# Editing an antibody Fv against a response regulator receiver domain

The target was a response regulator receiver domain-containing protein from Acidobacteriota.

Target sequence: MSEIAATAPSKPRVLVADDEQVIANTLAIILNQAGFEARAVYSGEKAIECLDSFQPNMLISDVIMTGMTGIEAAIATRAKMPNCKILLFSGQAATADLLEKARALGHEFEILAKPVHPTDLLAKLRS

Starting Fv, numbered sequentially along each chain: VH: EVQLVQSGAEVKKPGESLKISCKGSGYDFIRYYIGWVRQMPGKGLEWMGIISQYVSFIRYSPSFQGQVTISADKSITTAYLQWSSLKASDTAMYYCARGEVFDELQYDYWGQGTLVTVSS VL: DIVMTQTPLSSPVTLGQPASISCRSSQSLLAPTGNNWLSWLQQRPGQPPRLLIYKASNRFSGVPDRFSGSGAGTDFTLKISRVEAEDVGVYYCMQLYQVPFTFGGGTKVEIK

Folding the sequences together gives this model.
Amino acid sequence: MSEIAATAPSKPRVLVADDEQVIANTLAIILNQAGFEARAVYSGEKAIECLDSFQPNMLISDVIMTGMTGIEAAIATRAKMPNCKILLFSGQAATADLLEKARALGHEFEILAKPVHPTDLLAKLRS
Amino acid sequence: EVQLVQSGAEVKKPGESLKISCKGSGYDFIRYYIGWVRQMPGKGLEWMGIISQYVSFIRYSPSFQGQVTISADKSITTAYLQWSSLKASDTAMYYCARGEVFDELQYDYWGQGTLVTVSS
Amino acid sequence: DIVMTQTPLSSPVTLGQPASISCRSSQSLLAPTGNNWLSWLQQRPGQPPRLLIYKASNRFSGVPDRFSGSGAGTDFTLKISRVEAEDVGVYYCMQLYQVPFTFGGGTKVEIK
């Protein structure tokens, strides 16, 4: 397989945050098999702790997590790494209130509707 | 009990620097943003900007961008508003107020105000 | 920036009579969730502002029921059903729909 890395010889780095560890691990495995360098973390706080050491090109996060939400993690990530692409998983009416409050502060994010299909996820990341 | 306690009144001359403070207590300081509001003598309220340490976010009103610096020190639960070079037009009362980033209650608690007087 | 316009500028009121304050925004404050992001604040003489009403119509804790808010979209009203001496002060509307957050110019309520 010959992928052309126009500006970087390394695989794009993807941080996957979901407090359901099986989901985070499964997505990381799928992404690693698809030509990404993926790492799973199980909280928003841990995602933020990893930013310096992992230097992700992309953050994928569930919105609803125990403790720091995916929206909160996304805002913090964007502040530190403005070029990091961010994708949030949302499928609940309760997330609409959180997204609305983020928008009021000037933060809008790309959303992938649950249930997440790996083909759709890969298409979003490659676009 | 939620409290926002601001530093005391200041009398300064044009060109001097100043940093005023807003110390929060009785709540989880890092989970709330702190907003700064100016009230010029005899005038209404003007939103200056906000800071949230939780999500590493600072936003200024366009009218105040480049005029002041908003910062915070979470280890002492304190937010700051500072000027590098005061002008007479900075004479005003300055309030801090809190809001939870993801709560419907915004600006529910206010500091007592810090009067800044800038005159020669 | 969302411009907030309050009327009247001054509202002298006989003690025990009602007062009504209008706030109009230059664009809708109605979010897709159905929330109207408009707050009302009271500033008594010599005091900091305090929250009265949030999301257009919800009284904040400890606010007397003589205060009520109504309206949606671009037009909002604060009513005081029976003005008391402690209600003297300046009232501000504030939009929280998007940054920069903005205030109305204020309405002074005073006893005549």

All structures, and all verdicts on whether an edit strengthened, weakened or maintained binding, were computed rather than measured.

## CDR-H3 and its neighbors at target Lys101 and Leu105

Step 1 paired heavy-chain Gly99Leu with light-chain Trp37Tyr and was computed to be favorable relative to the start. In CDR-H3, leucine just reached target Leu105, where glycine had made no steady contact. In CDR-L1, the smaller tyrosine kept tryptophan's hydrogen bond to target Glu100 and its packing against Glu100 and Lys101.

Among other shifts, heavy-chain Tyr33 gained contact with target Leu105 as heavy-chain Phe57 lost it. Neither edit could be credited alone, and both entered the baseline, the best design so far, on which each later step was built and judged.

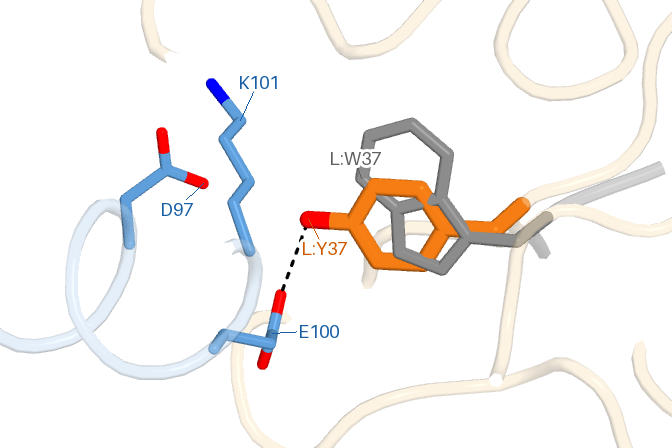
Light-chain Trp37Tyr beside target Asp97, Glu100 and Lys101, with the old side chain gray, the new one orange and target residues blue. Throughout, dashed lines are the polar contacts of just the one model drawn; a bond that most other predictions lack is treated as absent in the text.

Step 2 combined heavy-chain Tyr33Phe and Glu104Arg with light-chain Lys55Pro, and was computed to be strongly unfavorable. No reliable complex emerged. In the baseline, Tyr33 in CDR-H1 lay against target Leu105, and the other two residues sat near target Lys101. Arginine may have repelled that lysine, but the missing tyrosine hydroxyl or a proline in CDR-L2 could also have been responsible.

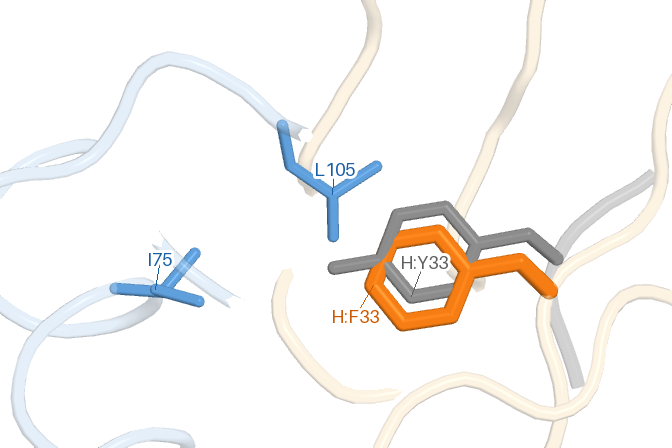
Heavy-chain Tyr33Phe with target Ile75 and Leu105.

## The light-chain loops along the target helix

In step 3, heavy-chain Ser56Tyr with light-chain Tyr97Val and Val99Lys gave a very unfavorable computed result and left the binding pose uncertain. Ser56 had only grazed target Ala79. In CDR-L3, Tyr97 had engaged target Arg103, while Val99 had made a backbone hydrogen bond with target Ala104 and packed against Leu105. Bringing a charge to that leucine was a plausible cost, though it was not isolated.

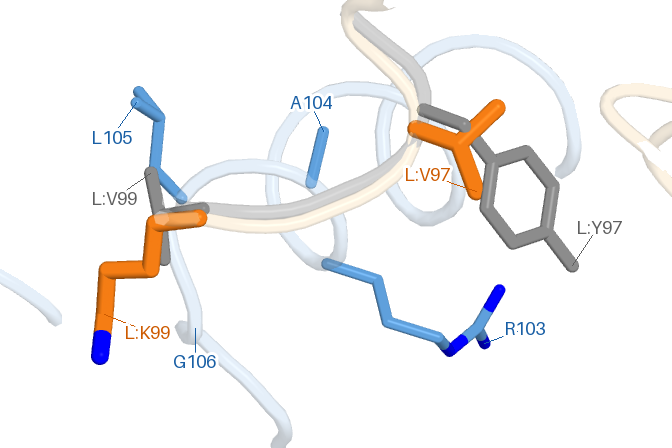
Light-chain Val99Lys and Tyr97Val with target Arg103, Ala104, Leu105 and Gly106.

Step 4, light-chain Ala31Lys alone, was computed to be strongly unfavorable. This CDR-L1 alanine had rested against target Glu100, so lysine offered a complementary charge, yet the complex could no longer be placed with confidence. The site may have lacked room for a long side chain.

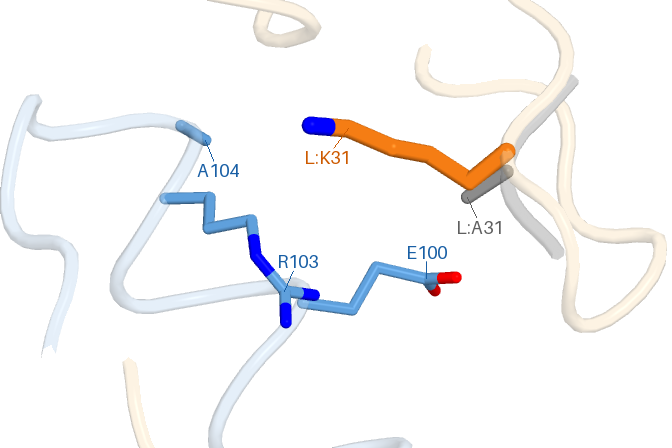
Light-chain Ala31Lys with target Glu100, Arg103 and Ala104.

Light-chain Ala31His followed in step 5, with an unfavorable computed effect. Histidine kept the packing against target Glu100, but light-chain Tyr37 lost its own packing there and gained a hydrogen bond to target Asp97. The ring may have displaced its neighbor. Both replacements suggested that alanine's small size mattered, and it stayed.

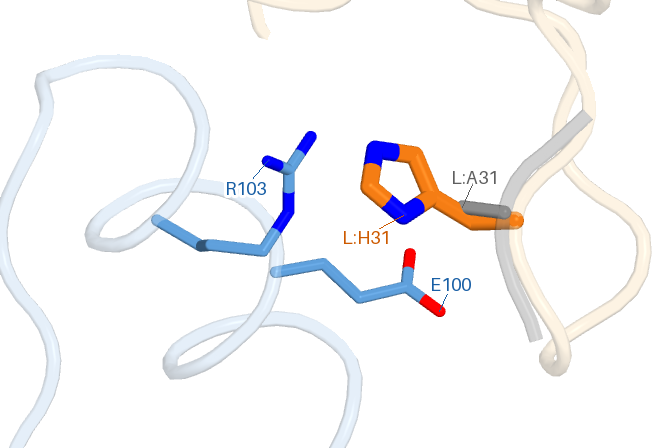
Light-chain Ala31His with target Glu100 and Arg103.

## CDR-H2 and the surface around target Met68

Step 6 introduced heavy-chain Tyr54Asn and Phe57Leu, a pair computed to be unfavorable. Tyr54 had hydrogen-bonded to target Glu45 and packed against Met68 and Glu72, whereas the shorter asparagine held no steady contact. Leu57 retained phenylalanine's contacts with target Ile75 and His107 and added Ala79, which made the loss of tyrosine the likelier cause.

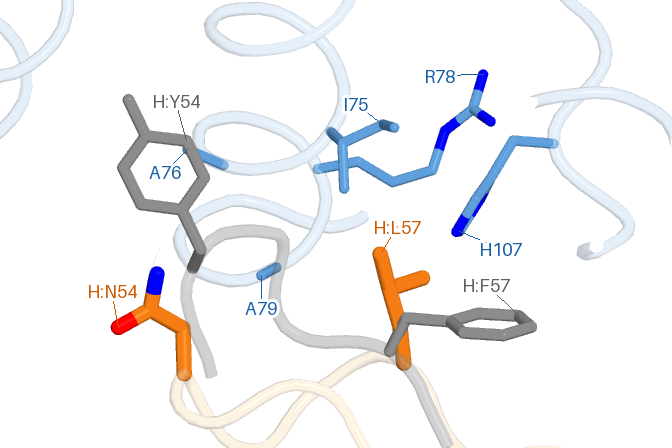
Heavy-chain Phe57Leu and Tyr54Asn, with the old binder laid onto the new pose, near target Ile75, Ala76, Ala79 and His107.

Heavy-chain Tyr54Asn returned in step 7 with heavy-chain Ser56Pro and light-chain Tyr97Phe, and the computed outcome was unfavorable. Asparagine only brushed target Met68. Proline settled against target Ala76, heavy-chain Val55 lost target Ile75, and Phe97 preserved the contacts with target Arg103. Suspicion again fell on the removal of Tyr54, although that edit was never tested alone.

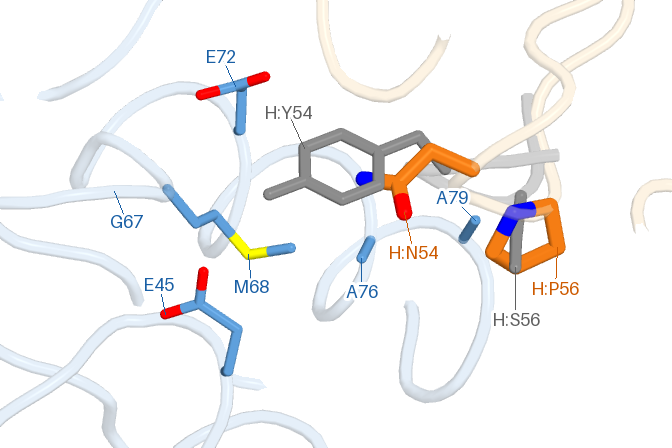
Heavy-chain Tyr54Asn and Ser56Pro with target Glu45, Met68, Glu72, Ala76 and Ala79.

## The residues surrounding target Lys101 and Ala104

Step 8 made the CDR-H3 edit heavy-chain Leu105Gln, which was computed to be unfavorable. Both side chains packed against target Lys101, so the contacts did not explain the difference. A nonpolar residue may better suit lysine's hydrocarbon stem or the interior of the antibody loop.

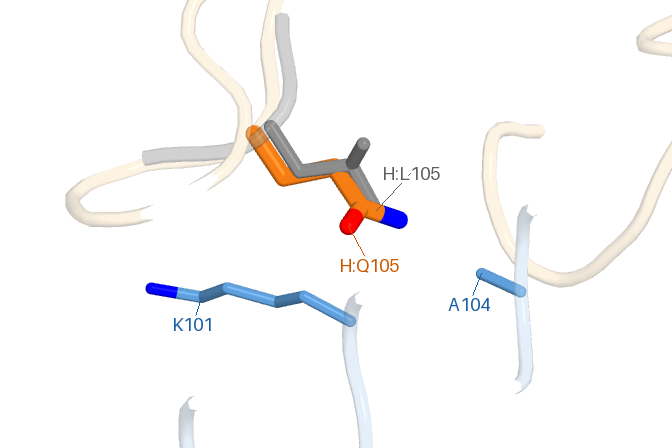
Heavy-chain Leu105Gln with target Lys101 and Ala104.

For light-chain Tyr37Asp in step 9, the computed effect was strongly unfavorable, with no dependable pose. Tyrosine had hydrogen-bonded to target Glu100 and lain across Glu100 and Lys101. Aspartate removed that broad surface and probably brought a negative charge too close to the glutamate.

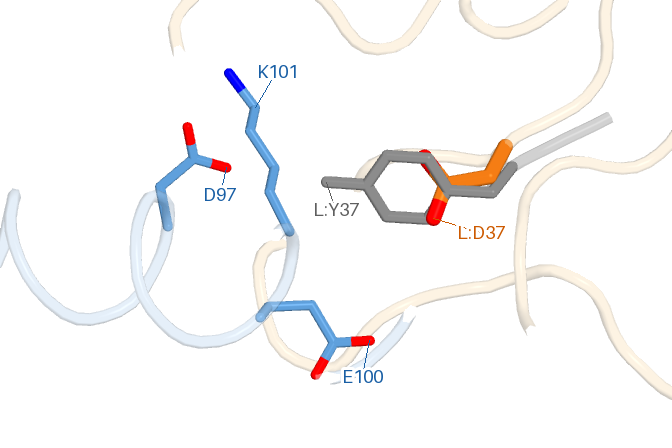
Light-chain Tyr37Asp with target Asp97, Glu100 and Lys101.

Step 10 shortened a CDR-H3 side chain through heavy-chain Glu104Asp. It was computed to be favorable and joined the baseline. Either acid made only marginal contact with target Lys101, while heavy-chain Val101 lost its packing against target Leu105 and heavy-chain Phe102 lost target Glu72. These contacts offered no clear reason for the gain.

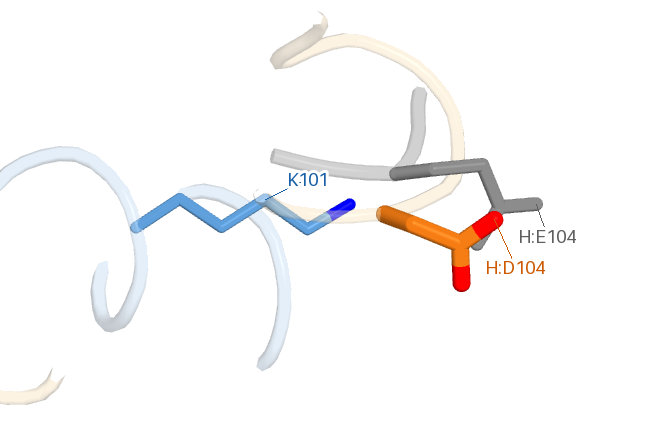
Heavy-chain Glu104Asp with target Lys101.

Heavy-chain Tyr33Leu and Leu105Arg, tried in step 11, were computed to be highly unfavorable and yielded no trustworthy complex. The tyrosine had packed against target Leu105, and the heavy-chain leucine had skimmed target Lys101 and Ala104. Losing the ring, adding a positive charge near the lysine, or both could have accounted for the result.

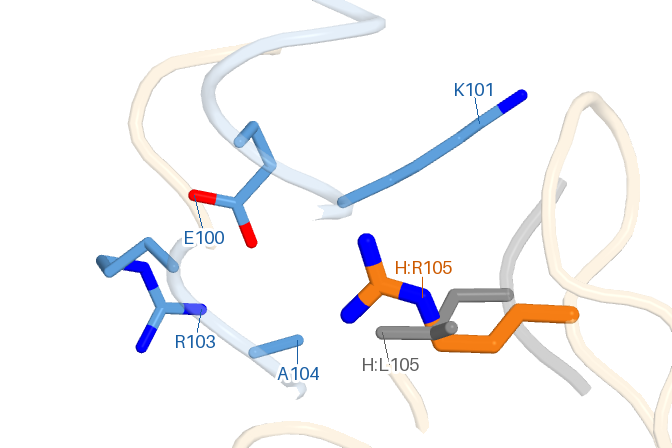
Heavy-chain Leu105Arg with target Glu100, Lys101, Arg103 and Ala104.

Step 12 tested light-chain Tyr97Phe by itself, and it was computed to be about neutral. Tyrosine's packing and backbone hydrogen bond with target Arg103 gave way to a faint contact with Ala104. The Arg103 contacts therefore seemed dispensable, and the heavy-chain edits became the more probable cause of the loss in step 7. The baseline kept tyrosine.

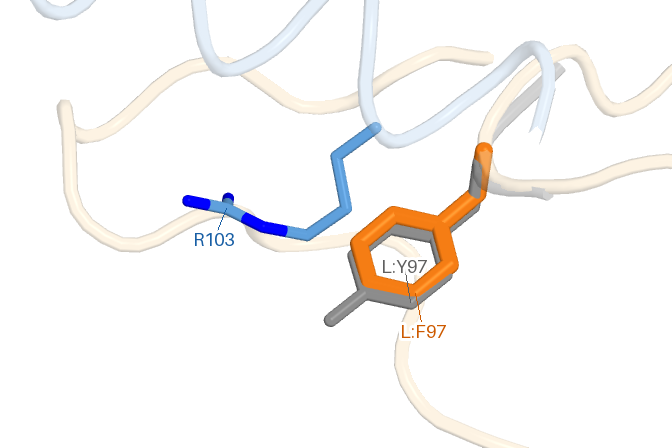
Light-chain Tyr97Phe with target Arg103.

Step 13 brought together heavy-chain Asp103Asn and light-chain Lys55Glu and Val99Leu. The set was computed to be favorable, and all three were carried forward. In CDR-L2, Glu55 formed a salt bridge with target Lys101, where lysine had made no steady contact. Asn103 kept a backbone hydrogen bond to that same target residue, and Leu99 kept valine's contacts with target Ala104 and Leu105.

Nearby, heavy-chain Val101 gained packing against target Lys101 and Leu105. Heavy-chain Phe102 gained target Ile71 but lost its backbone hydrogen bond to Lys101, and light-chain Thr33 lost its hydrogen bonds to target Glu100. The charge reversal was the most direct explanation for the improvement, but no variant separated it from its partners.

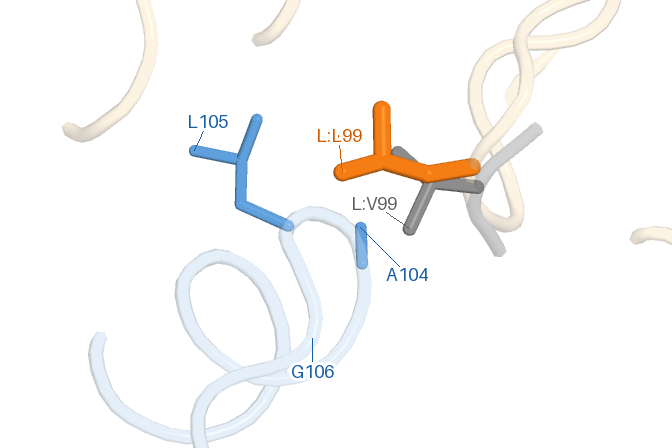
Light-chain Val99Leu with target Ala104, Leu105 and Gly106.

## CDR-L1, CDR-L3 and the target from Ala96 to His107

In step 14, heavy-chain Phe57Ile with light-chain Thr33Arg and Leu99Phe was computed to be strongly unfavorable. Phe57 had packed against target His107, Thr33 against target Ala96 and Glu100, and Leu99 against target Leu105. The two bulkier light-chain residues may have crowded the helix, but the new pose was too uncertain to show it.

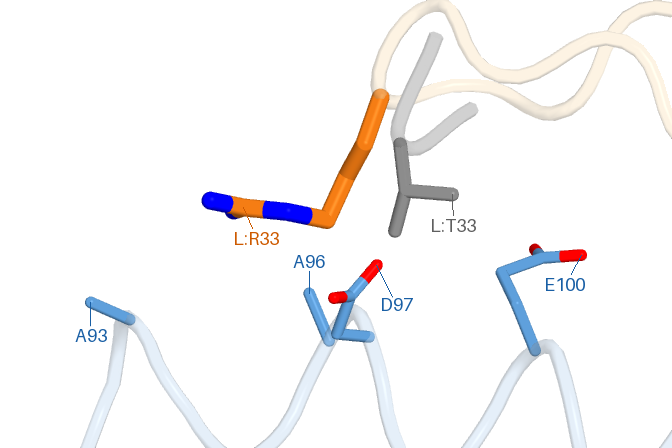
Light-chain Thr33Arg with target Ala93, Ala96, Asp97 and Glu100.

Step 15 placed two aromatics in CDR-L1, light-chain Thr33Tyr and Asn35Tyr, with an unfavorable computed outcome. Tyr33 kept threonine's packing and added a backbone hydrogen bond to target Glu100. Tyr35 packed against target Asp97, which asparagine had scarcely reached, and light-chain Tyr37 regained its hydrogen bond to target Glu100. The added contacts did not explain the decline, which might have reflected strain in the loop.

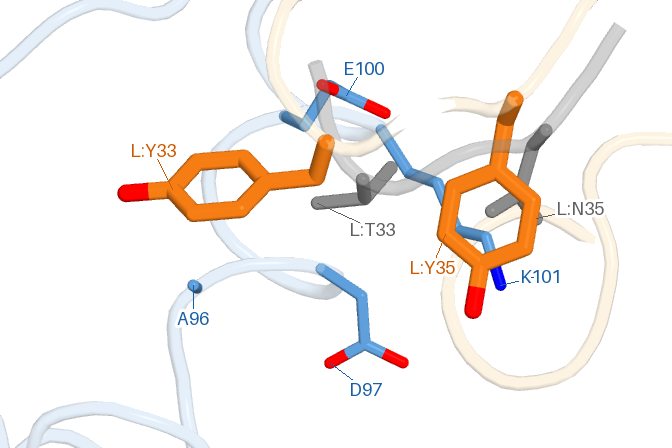
Light-chain Thr33Tyr and Asn35Tyr with target Ala96, Asp97, Glu100 and Lys101.

Step 16 joined heavy-chain Tyr33Phe to light-chain Leu96Asp and was computed to be very unfavorable, leaving no credible binding arrangement. The tyrosine had contacted target Leu105, while Leu96 in CDR-L3 had lightly touched target Ala104. A charge in that nonpolar spot may have been costly. Every replacement of heavy-chain Tyr33 had also accompanied a large loss, though always alongside other edits.

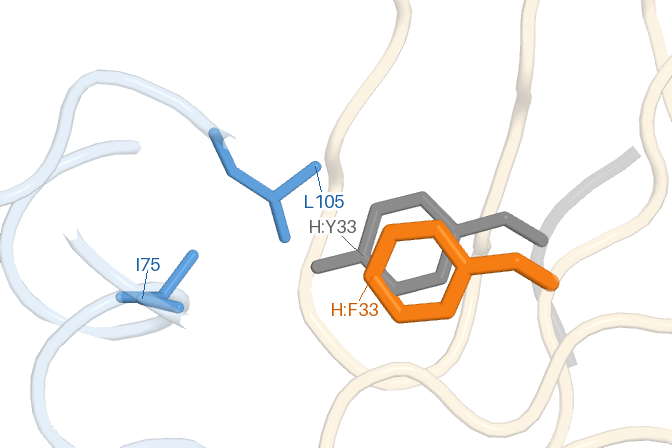
Heavy-chain Tyr33Phe beside target Ile75 and Leu105.

Light-chain Tyr37Ile, in step 17, was computed to be unfavorable. Tyrosine had covered target Glu100 and Lys101, whereas isoleucine hardly reached Glu100. Heavy-chain Phe102 recovered its backbone hydrogen bond to target Lys101 but lost Ile71, and heavy-chain Val101 lost its packing against target Lys101 and Leu105. Together with the aspartate result, this suggested that the position needed the reach and flat face of an aromatic ring.

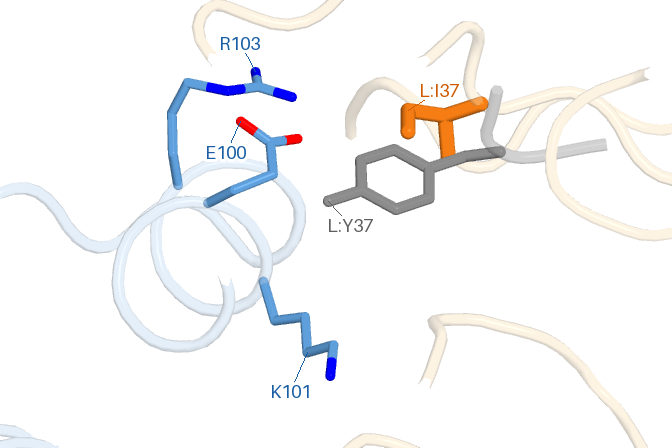
Light-chain Tyr37Ile with target Glu100, Lys101 and Arg103.

## The whole interface

The best design was the baseline from step 13, carrying heavy-chain Gly99Leu, Asp103Asn and Glu104Asp with light-chain Trp37Tyr, Lys55Glu and Val99Leu. It was computed to be far more favorable than the start, and its interface was predicted with moderate confidence.

Final Fv: VH: EVQLVQSGAEVKKPGESLKISCKGSGYDFIRYYIGWVRQMPGKGLEWMGIISQYVSFIRYSPSFQGQVTISADKSITTAYLQWSSLKASDTAMYYCARLEVFNDLQYDYWGQGTLVTVSS VL: DIVMTQTPLSSPVTLGQPASISCRSSQSLLAPTGNNYLSWLQQRPGQPPRLLIYEASNRFSGVPDRFSGSGAGTDFTLKISRVEAEDVGVYYCMQLYQLPFTFGGGTKVEIK

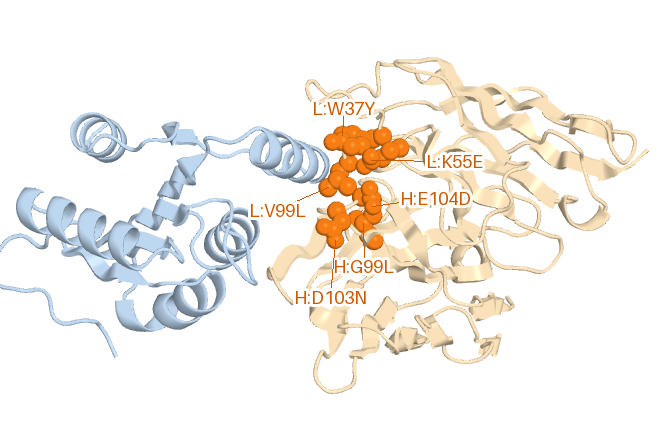
The final complex, with the target pale blue, the binder pale orange and side chains that differ from the start as orange spheres.

The predictions favored a binder that surrounded target Lys101 with both complementary charge and nonpolar surface. Light-chain Glu55 supplied the salt bridge, heavy-chain Asn103 a backbone hydrogen bond, and heavy-chain Val101 and light-chain Tyr37 the packing. Single edits supported an aromatic at light-chain 37, a small residue at light-chain 31, aspartate over glutamate at heavy-chain 104, and leucine over glutamine at heavy-chain 105.

Around target Leu105, the favored design used aromatic and aliphatic side chains: heavy-chain Tyr33 and Val101 and light-chain Leu99 and Phe101. Around target Glu72, heavy-chain Arg31 made a salt bridge while heavy-chain Tyr54, Val55 and Phe102 provided packing, with Tyr54 also hydrogen-bonding to target Glu45 and the Met68 backbone. These preferences were less certain because they rested on modelled contacts and combined edits.

The predictions argued against enlarging light-chain Ala31 or removing the ring at light-chain 37. More tentatively, they disfavored replacing heavy-chain Tyr33 or Tyr54, adding bulk at light-chain 33, or putting positive charge near target Lys101 or Leu105. Beside target Glu100, they favored compact side chains at light-chain 31 and 33, even over larger ones that offered an opposite charge or extra contacts.